# Designing a minibinder against an RteC domain-containing protein

The target is an RteC domain-containing protein from Bacteroidales.

Target sequence: MKPQISSKLIYYNSIYNIELKRPTGSDDVQTQYYVSELDSLTTFFNQNLTFYQYYRTNACYLDDKYFLRGKPDIHLIIDNSFFDSDPQFSTSYDFKVAKILANELIKIYLTNRIKELTNEGLRKRNQGSCCQMTWTGSKRGLVELIYAFDTCGAFDKGNTDIKTIAVNFEKMFNIDLGDFYHIYMEIKGRKINRTRYLDILQKNLLRRMEEED

Starting binder sequence: NSQLDILRELLYERIDVLEEEVDEIPGDNEDLQAALQRIEDKADDPEGFDKSISRELQNELVVVMKIILERENQ

Predicted starting complex, target first:
Amino acid sequence: MKPQISSKLIYYNSIYNIELKRPTGSDDVQTQYYVSELDSLTTFFNQNLTFYQYYRTNACYLDDKYFLRGKPDIHLIIDNSFFDSDPQFSTSYDFKVAKILANELIKIYLTNRIKELTNEGLRKRNQGSCCQMTWTGSKRGLVELIYAFDTCGAFDKGNTDIKTIAVNFEKMFNIDLGDFYHIYMEIKGRKINRTRYLDILQKNLLRRMEEED
Amino acid sequence: NSQLDILRELLYERIDVLEEEVDEIPGDNEDLQAALQRIEDKADDPEGFDKSISRELQNELVVVMKIILERENQ
């Protein structure tokens, strides 16, 4: 598995555990929690400084020492223990590279979450209206809807192009779809149920109607 | 509930990464695609999704990832 892909998987697993353990409470309580997690990354960084400097300089004079397979020597966030116990995640040094990349992404995530909590507090003090929605459903589901609307020509008598539809949905729902064409191609390539989100929407709406009968 | 929404979002993003990895494995991997689809179906259920289910789905994603690694190593 490529270090960039392993780092994304480590990143998402780490963020999942961080969010699972996040306390409920005020913005200050949540901010302090995120700061403590960020401090833990600094500790990891300090404990692995020599290897990190080697990686950052792209030096290869220690490659035989760092990239020998089958010798796990890994310091993880506590809830990533399954990566430690599986030798199929390659050598300890390949895993160290993936961890360093993941920890950079985690640092960005935590910094952004802290900034969002601060900005939300400022907005709440100045907020005079309530037109904000955030999409918390499936990103793939939203892409499915965008392509469905484009196909049936739902906007401007079919004259609005799909990129304009996507940009407006991103703005309205406060979400970044990224390369939504790639996401669509993955949906199209499914061997089972290519319109899954539409089916769920239909099922849930019919269920609601039946309950109101 | 913002915590459950964030947990669900993280599951979706991890599913997306694993679907990309499955697409790069040579051959027919319909079983992995079906497993990821089943996990996404459970995450999409507004009445059934809670912290306990999210933990189960997270564990299922680890199993899928291990199988992907096995098939990439041949």
């Amino acid at each position: 598995m490529k270090p960039q892909i392993s780092s994304k998987l480590i990143y998402y697993n780490s963020i999942y555990n961080i969010e699972l353990k996040r306390p409920t409470g005020s913005d200050d309580v949540q901010t302090q929690y995120y700061v403590s997690e960020l401090d833990s990354l600094t500790t990891f960084f300090n404990q692995n400084l020599t290897f990190y400097q080697y990686y950052r300089t792209n030096a290869c004079y220690l490659d035989d020492k760092y990239f020998l397979r089958g010798k796990p020597d890994i310091h993880l966030i506590i809830d990533n223990s399954f990566f430690d116990s599986d030798p199929q995640f390659s050598t300890s040094y390949d895993f160290k590279v993936a961890k360093i990349l993941a920890n950079e992404l985690i640092k960005i995530y935590l910094t952004n979450r802290i900034k969002e909590l601060t900005n939300e507090g400022l907005r709440k003090r100045n907020q005079g209206s309530c037109c904000q929605m955030t999409w918390t459903g499936s990103k793939r589901g939203l892409v499915e809807l965008i392509y469905a609307f484009d196909t049936c020509g739902a906007f401007d008598k079919g004259n609005t192009d799909i990129k304009t539809i996507a940009v407006n949905f991103e703005k309205m729902f406060n979400i970044d779809l990224g390369d939504f064409y790639h996401i669509y191609m993955e949906i199209k390539g499914r061997k089972i149920n290519r319109t899954r989100y539409l089916d769920i929407l239909q099922k849930n709406l019919l269920r609601r109607m039946e309950e109101e009968d | 509930n913002s915590q459950l929404d964030i947990l669900r979002e993280l599951l979706y993003e991890r599913i997306d990464v694993l679907e990309e990895e499955v697409d790069e494995i040579p051959g027919d991997n319909e079983d992995l695609q079906a497993a990821l689809q089943r996990i996404e179906d459970k995450a999409d259920d507004p009445e059934g999704f809670d912290k306990s289910i999210s933990r189960e789905l997270q564990n299922e994603l680890v199993v899928v990832m291990k199988i992907i690694l096995e098939r990439e190593n041949q």

All structures and outcomes here are computed predictions, and none has been checked by experiment.

## 1. L7->Y/Q37->N

In the starting design, the first baseline, binder L7 in helix 1 lies against target Y16, E19 and L20, while binder Q37 in helix 2 meets target R196. The modelled interface deteriorates, and the variant cannot be placed reliably. Tyrosine may crowd the leucine site, or asparagine may fall short of the arginine.

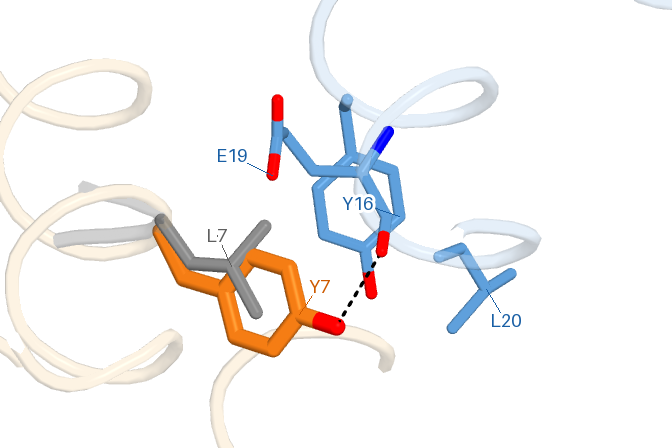
Binder L7->Y beside target Y16, E19 and L20, with the old side chain gray, the new one orange and target residues blue. The close-ups each come from a single predicted structure, whose polar contacts are dashed; the text counts only contacts that most of the models share.

## 2. L10->R/E30->Y

Binder L10 in helix 1 contacts target I15, Y16 and E19; binder E30 in helix 2 has no stable partner. These substitutions cause a large deterioration in the modelled interface, leaving the pose uncertain. A charge placed against nonpolar surface is a plausible cause, although Y30 may contribute.

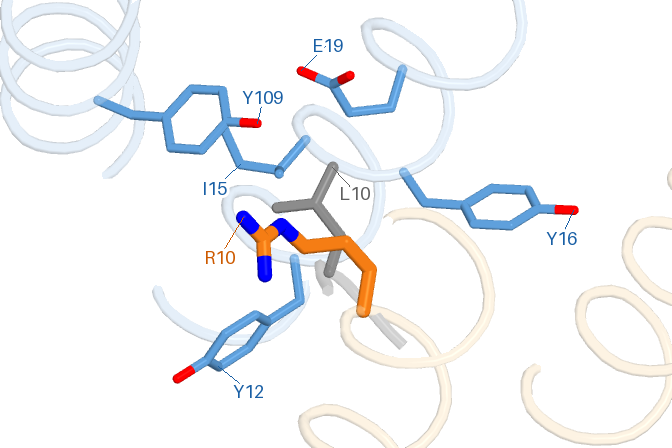
Binder L10->R with target Y12, I15, Y16, E19 and Y109.

## 3. E13->V/E30->A

Binder E13 in helix 1 rests against target Y12, and binder E30 again starts without a lasting contact. The modelled interface deteriorates sharply, and no dependable pose emerges. Valine is shorter than glutamate and less suited to a helix, but its effect cannot be separated from that of A30.

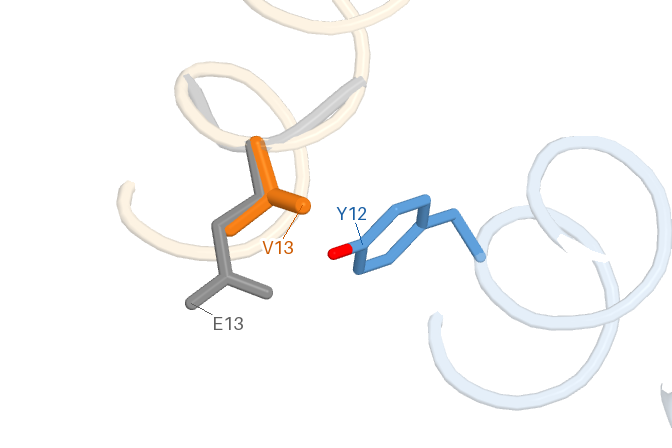
Binder E13->V near target Y12, with the variant superposed on the earlier pose.

## 4. R8->H/D41->Y

Binder R8 in helix 1 only grazes target T136, and binder D41 in helix 2 makes no consistent contact. With both replaced, the modelled interface deteriorates. The pose becomes uncertain, which the sparse original contacts do not explain.

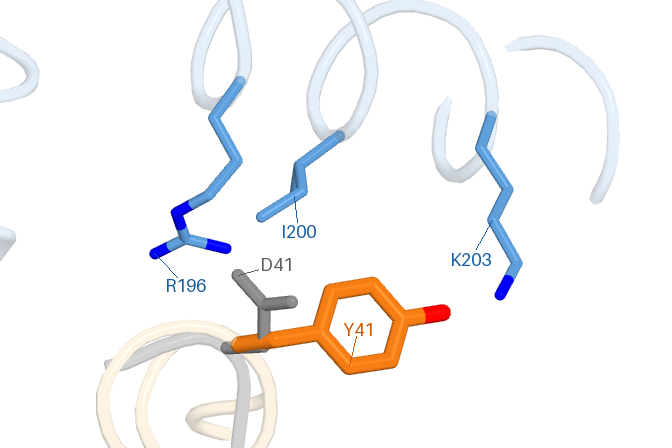
Binder D41->Y near target R196, I200 and K203, with the variant superposed on the earlier pose.

## 5. R14->M/D23->E

Both positions lie in helix 1, where binder R14 hydrogen-bonds to target N13 and binder D23 has no regular partner. The modelled interface improves greatly, making this variant the baseline.

Binder M14 settles against target Y12, while binder E23 approaches the like-charged target E186. Binder K66 also gains a salt bridge to target D86. A flexible, nonpolar side chain beside an aromatic ring seems the likelier benefit, though this pair alone cannot establish that.

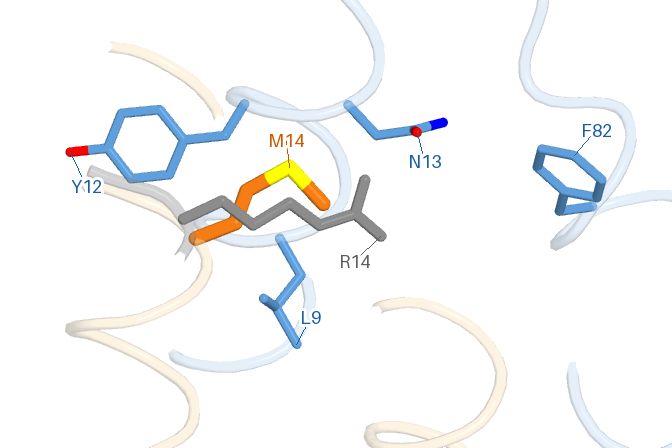
Binder R14->M with target L9, Y12, N13 and F82.

## 6. K51->I

Binder K51 in helix 3 leans on target L20. Isoleucine here improves the modelled interface and joins the baseline.

Binder I51 itself only brushes target L20, but the pose shifts. Binder L10, M14 and E21 gain contacts with target Y12, L9 and M1, respectively, while salt bridges to target R140 and D86 disappear. The benefit may therefore be indirect, coming from how helix 1 is seated.

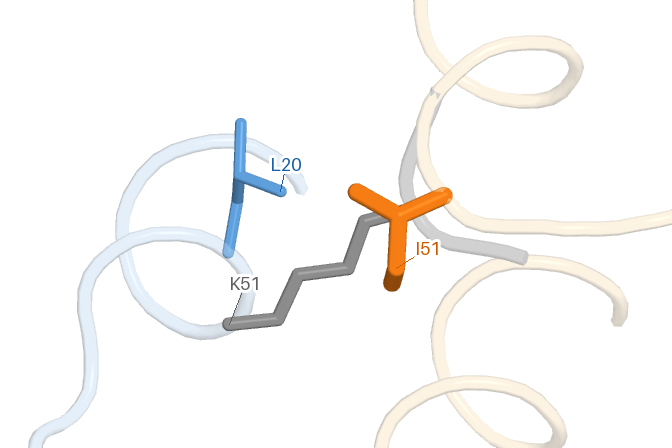
Binder K51->I beside target L20.

## 7. M14->K

Binder M14 now nestles among target L9, Y12 and N13. With lysine in its place, the modelled interface deteriorates markedly.

The pose moves, and binder K14 hydrogen-bonds to target N13, as arginine did, but gives up methionine's packing. Binder L11 also loses target Y16. This single substitution suggests that nonpolar contact at position 14 is worth more than a hydrogen bond from a charged group.

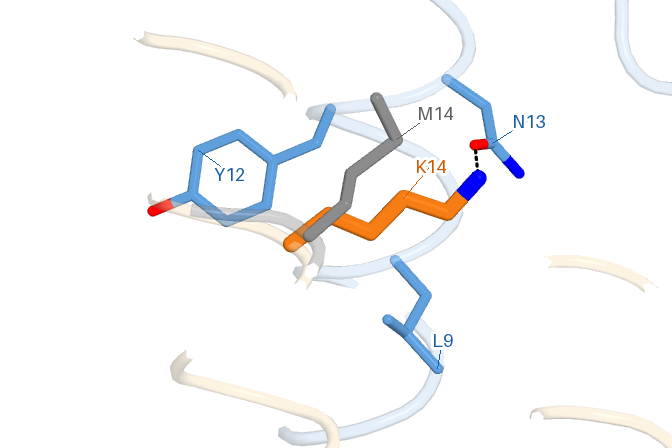
Binder M14->K with target L9, Y12 and N13.

## 8. L7->I/L10->Y

Binder L7 touches target Y16, E19 and L20, and binder L10 touches target Y12, I15 and Y16. The result is a large deterioration of the modelled interface.

Binder I7 keeps the same partners, whereas binder Y10 trades target Y16 for Y11 and Y109. The pose shifts, and binder M14 leaves target L9. The bulky ring may displace helix 1, although isoleucine's branching could also matter.

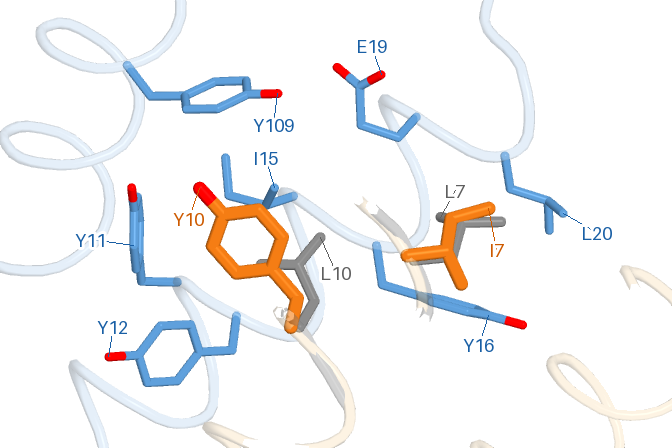
Binder L7->I/L10->Y with target Y11, Y12, I15, Y16, E19, L20 and Y109, with the old binder superposed on the new pose.

## 9. L18->Q/L69->I

Binder L18 in helix 1 meets target L9, and binder L69 in helix 3 meets target M1. Here the modelled interface deteriorates substantially.

Binder Q18 still reaches target L9, but presents a polar amide to a hydrocarbon side chain. Binder I69 loses target M1 and only skims S6. Either change could weaken the nonpolar packing.

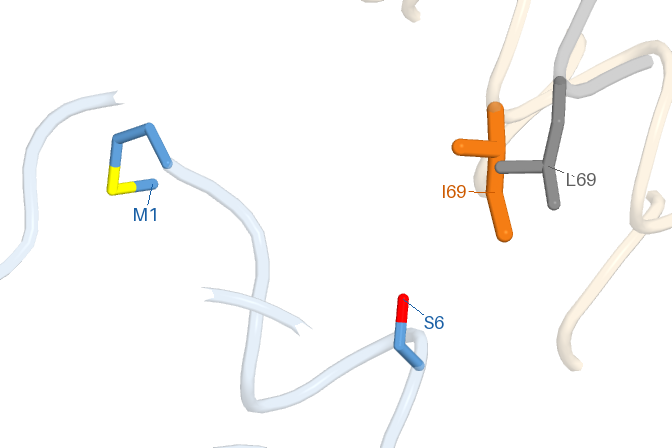
Binder L69->I near target M1 and S6.

## 10. Q58->R/I68->L

In helix 3, binder Q58 hydrogen-bonds to target N13 and N17 and lies against Y16, while binder I68 has marginal contact with target M1. The modelled interface is essentially unchanged, so the baseline stands.

Binder R58 preserves glutamine's interactions, and binder L68 has no steady partner. Arginine probably fits because it also carries hydrogen-bond donors on a flexible stem.

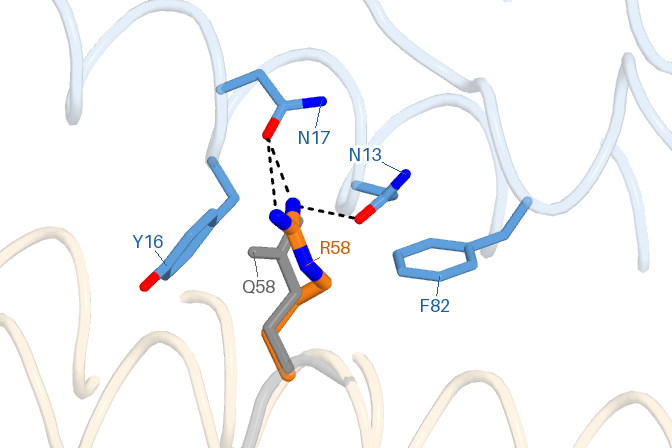
Binder Q58->R with target N13, Y16, N17 and F82, with the old binder superposed on the new pose.

## 11. V62->M

Binder V62 in helix 3 has no persistent target contact in the baseline. Methionine leaves the modelled interface about level and is not retained.

Binder M62 reaches target L9, N13, F82 and F83. However, binder L10 loses target Y12, and binder E13 nears the negative charge of target E186. These changes may offset the added packing.

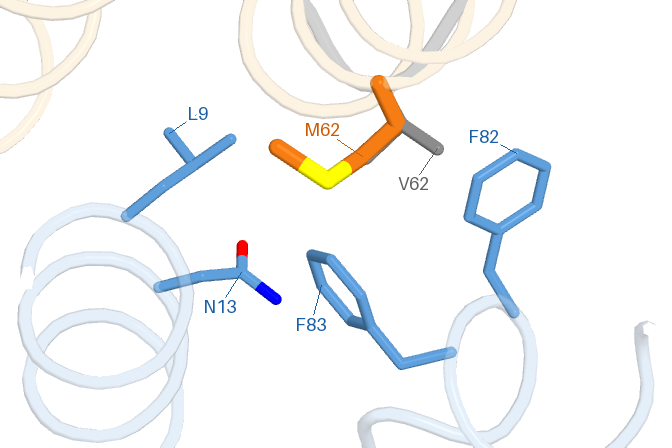
Binder V62->M with target L9, N13, F82 and F83, with the old binder superposed on the new pose.

## 12. D44->N

Binder D44 in helix 2 currently lacks a consistent partner. Removing its charge makes no appreciable difference to the modelled interface, and the baseline keeps aspartate.

Binder N44 touches target I200 and binder D45 gains a salt bridge to target R207, while binder L10 loses target Y12. The charge at position 44 appears dispensable.

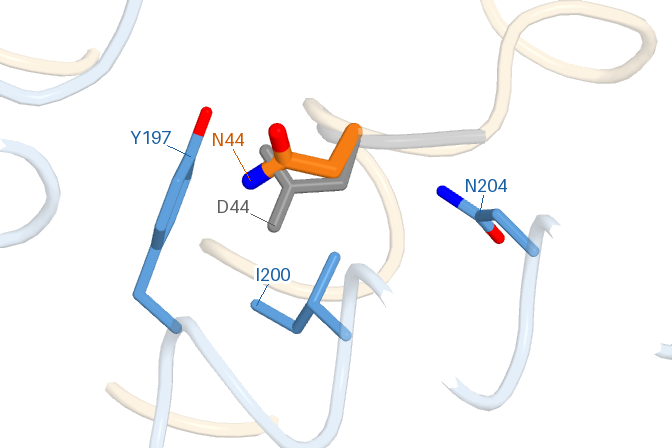
Binder D44->N with target Y197, I200 and N204, with the old binder superposed on the new pose.

## 13. L11->K

Binder L11 in helix 1 sits against target Y16. Lysine brings a severe deterioration of the modelled interface, with no trustworthy pose. The likely cost is exchanging a nonpolar contact for a charge that needs water around it.

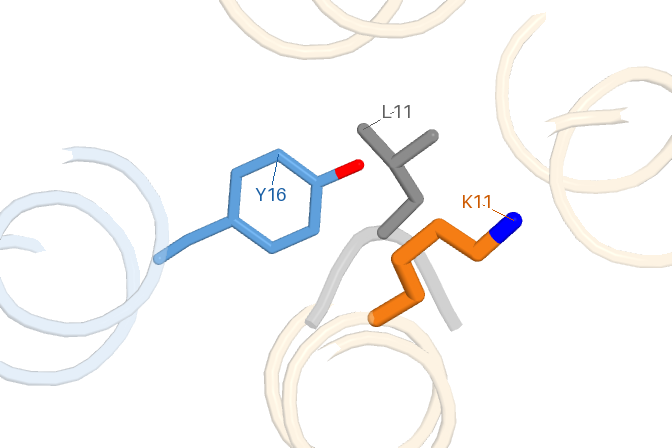
Binder L11->K beside target Y16.

## 14. Q3->L/L7->M

Early in helix 1, binder Q3 hydrogen-bonds to the backbone of target E19 and L20, and binder L7 contacts those residues and Y16. The modelled interface deteriorates heavily, and the binder's placement becomes doubtful. A leucine side chain cannot form glutamine's hydrogen bonds, which may explain the loss, but M7 could share responsibility.

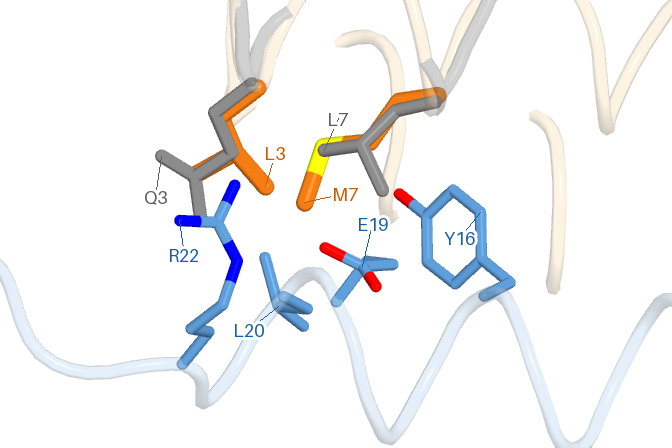
Binder Q3->L/L7->M near target Y16, E19, L20 and R22, with the variant superposed on the earlier pose.

## 15. L11->I/M14->K

Binder L11 adjoins target Y16, and binder M14 contacts target L9, Y12 and N13. Replacing both makes the modelled interface deteriorate by a wide margin.

Binder I11 loses its contact, binder K14 scarcely reaches methionine's partners, and binder Q58 no longer hydrogen-bonds to target N13 or N17. Since K14 alone is already very damaging, the cost of I11 remains unknown.

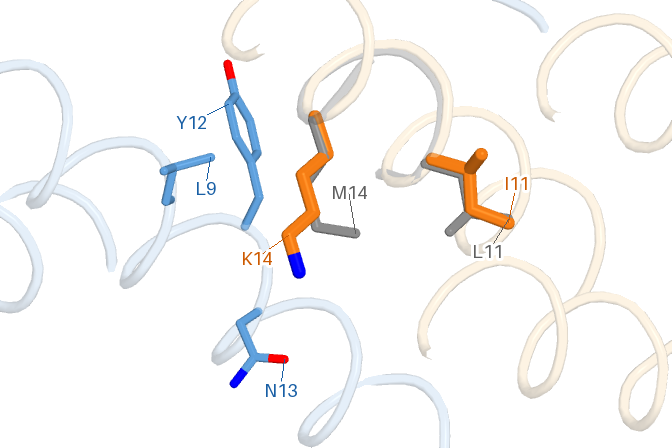
Binder L11->I/M14->K with target L9, Y12 and N13, with the old binder superposed on the new pose.

## 16. Q58->L

Binder Q58 combines hydrogen bonds to target N13 and N17 with packing against Y16. On changing it to leucine, the modelled interface deteriorates strongly.

Binder L58 keeps the tyrosine contact but cannot bond to the asparagines. Given that arginine keeps those bonds and is tolerated, this site probably needs a hydrogen-bonding side chain.

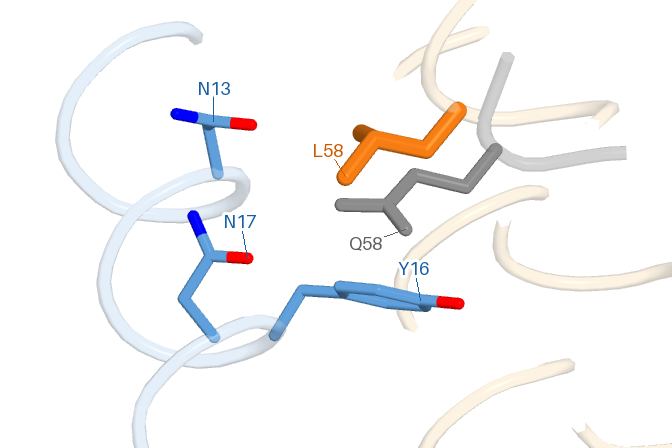
Binder Q58->L with target N13, Y16 and N17.

## 17. E21->M/M65->W

Binder E21 in helix 1 contacts target M1 and I5, while binder M65 in helix 3 contacts target L9. The modelled interface improves, and both substitutions are kept.

In a shifted pose, binder M21 extends its contacts to target S6 and L9, and binder W65 spans target L9, I10 and F83. Binder E19 also gains a salt bridge to target R196. Fuller coverage of a hydrophobic patch is the likely reason, though neither substitution can be credited separately.

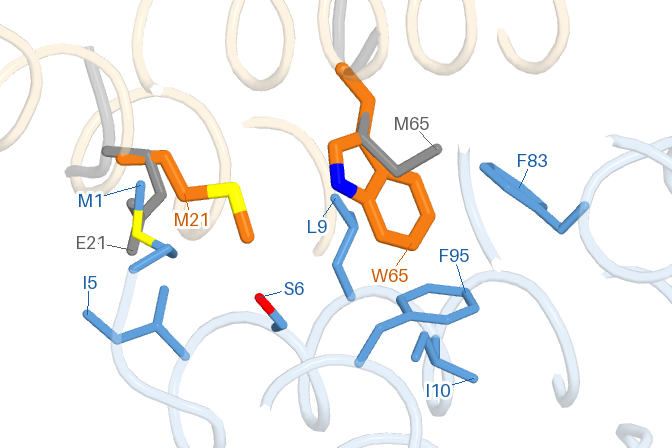
Binder E21->M/M65->W with target M1, I5, S6, L9, I10, F83 and F95, with the old binder superposed on the new pose.

## The resulting design

The best design is variant 17, carrying R14->M/E21->M/D23->E/K51->I/M65->W. Its interface is confidently predicted and greatly improved over the start.

Final binder sequence: NSQLDILRELLYEMIDVLEEMVEEIPGDNEDLQAALQRIEDKADDPEGFDISISRELQNELVVVWKIILERENQ

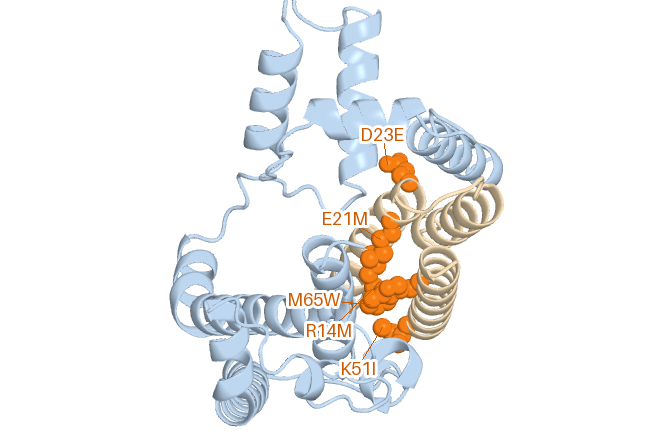
The final complex, with the target pale blue, the binder pale orange and side chains that differ from the start shown as orange spheres.

## What the predictions favor

The predictions favor nonpolar coverage of the target helix running from I5 to L20. The clearest cases are binder L11 against target Y16 and binder M14 among target L9, Y12 and N13; lysine should be avoided at both. Binder L7, L10 and L18 are best left as leucines, although that evidence comes from paired substitutions. Binder M21 and W65 together suit the patch around target I5, L9, I10 and F83, and isoleucine is preferred to lysine at binder position 51.

Polar partners still matter. Binder position 58 favors glutamine or arginine, rather than leucine, facing target N13 and N17. Binder Q3 bonds to the target backbone, and binder D16, E19 and E40 form salt bridges in the region of target R140, R190 and R196, though none of these is tested alone.

Extra contacts need not help, as binder M62 and N44 show. The modelled interface does best when added nonpolar packing leaves the existing leucine contacts and asparagine hydrogen bonds largely intact.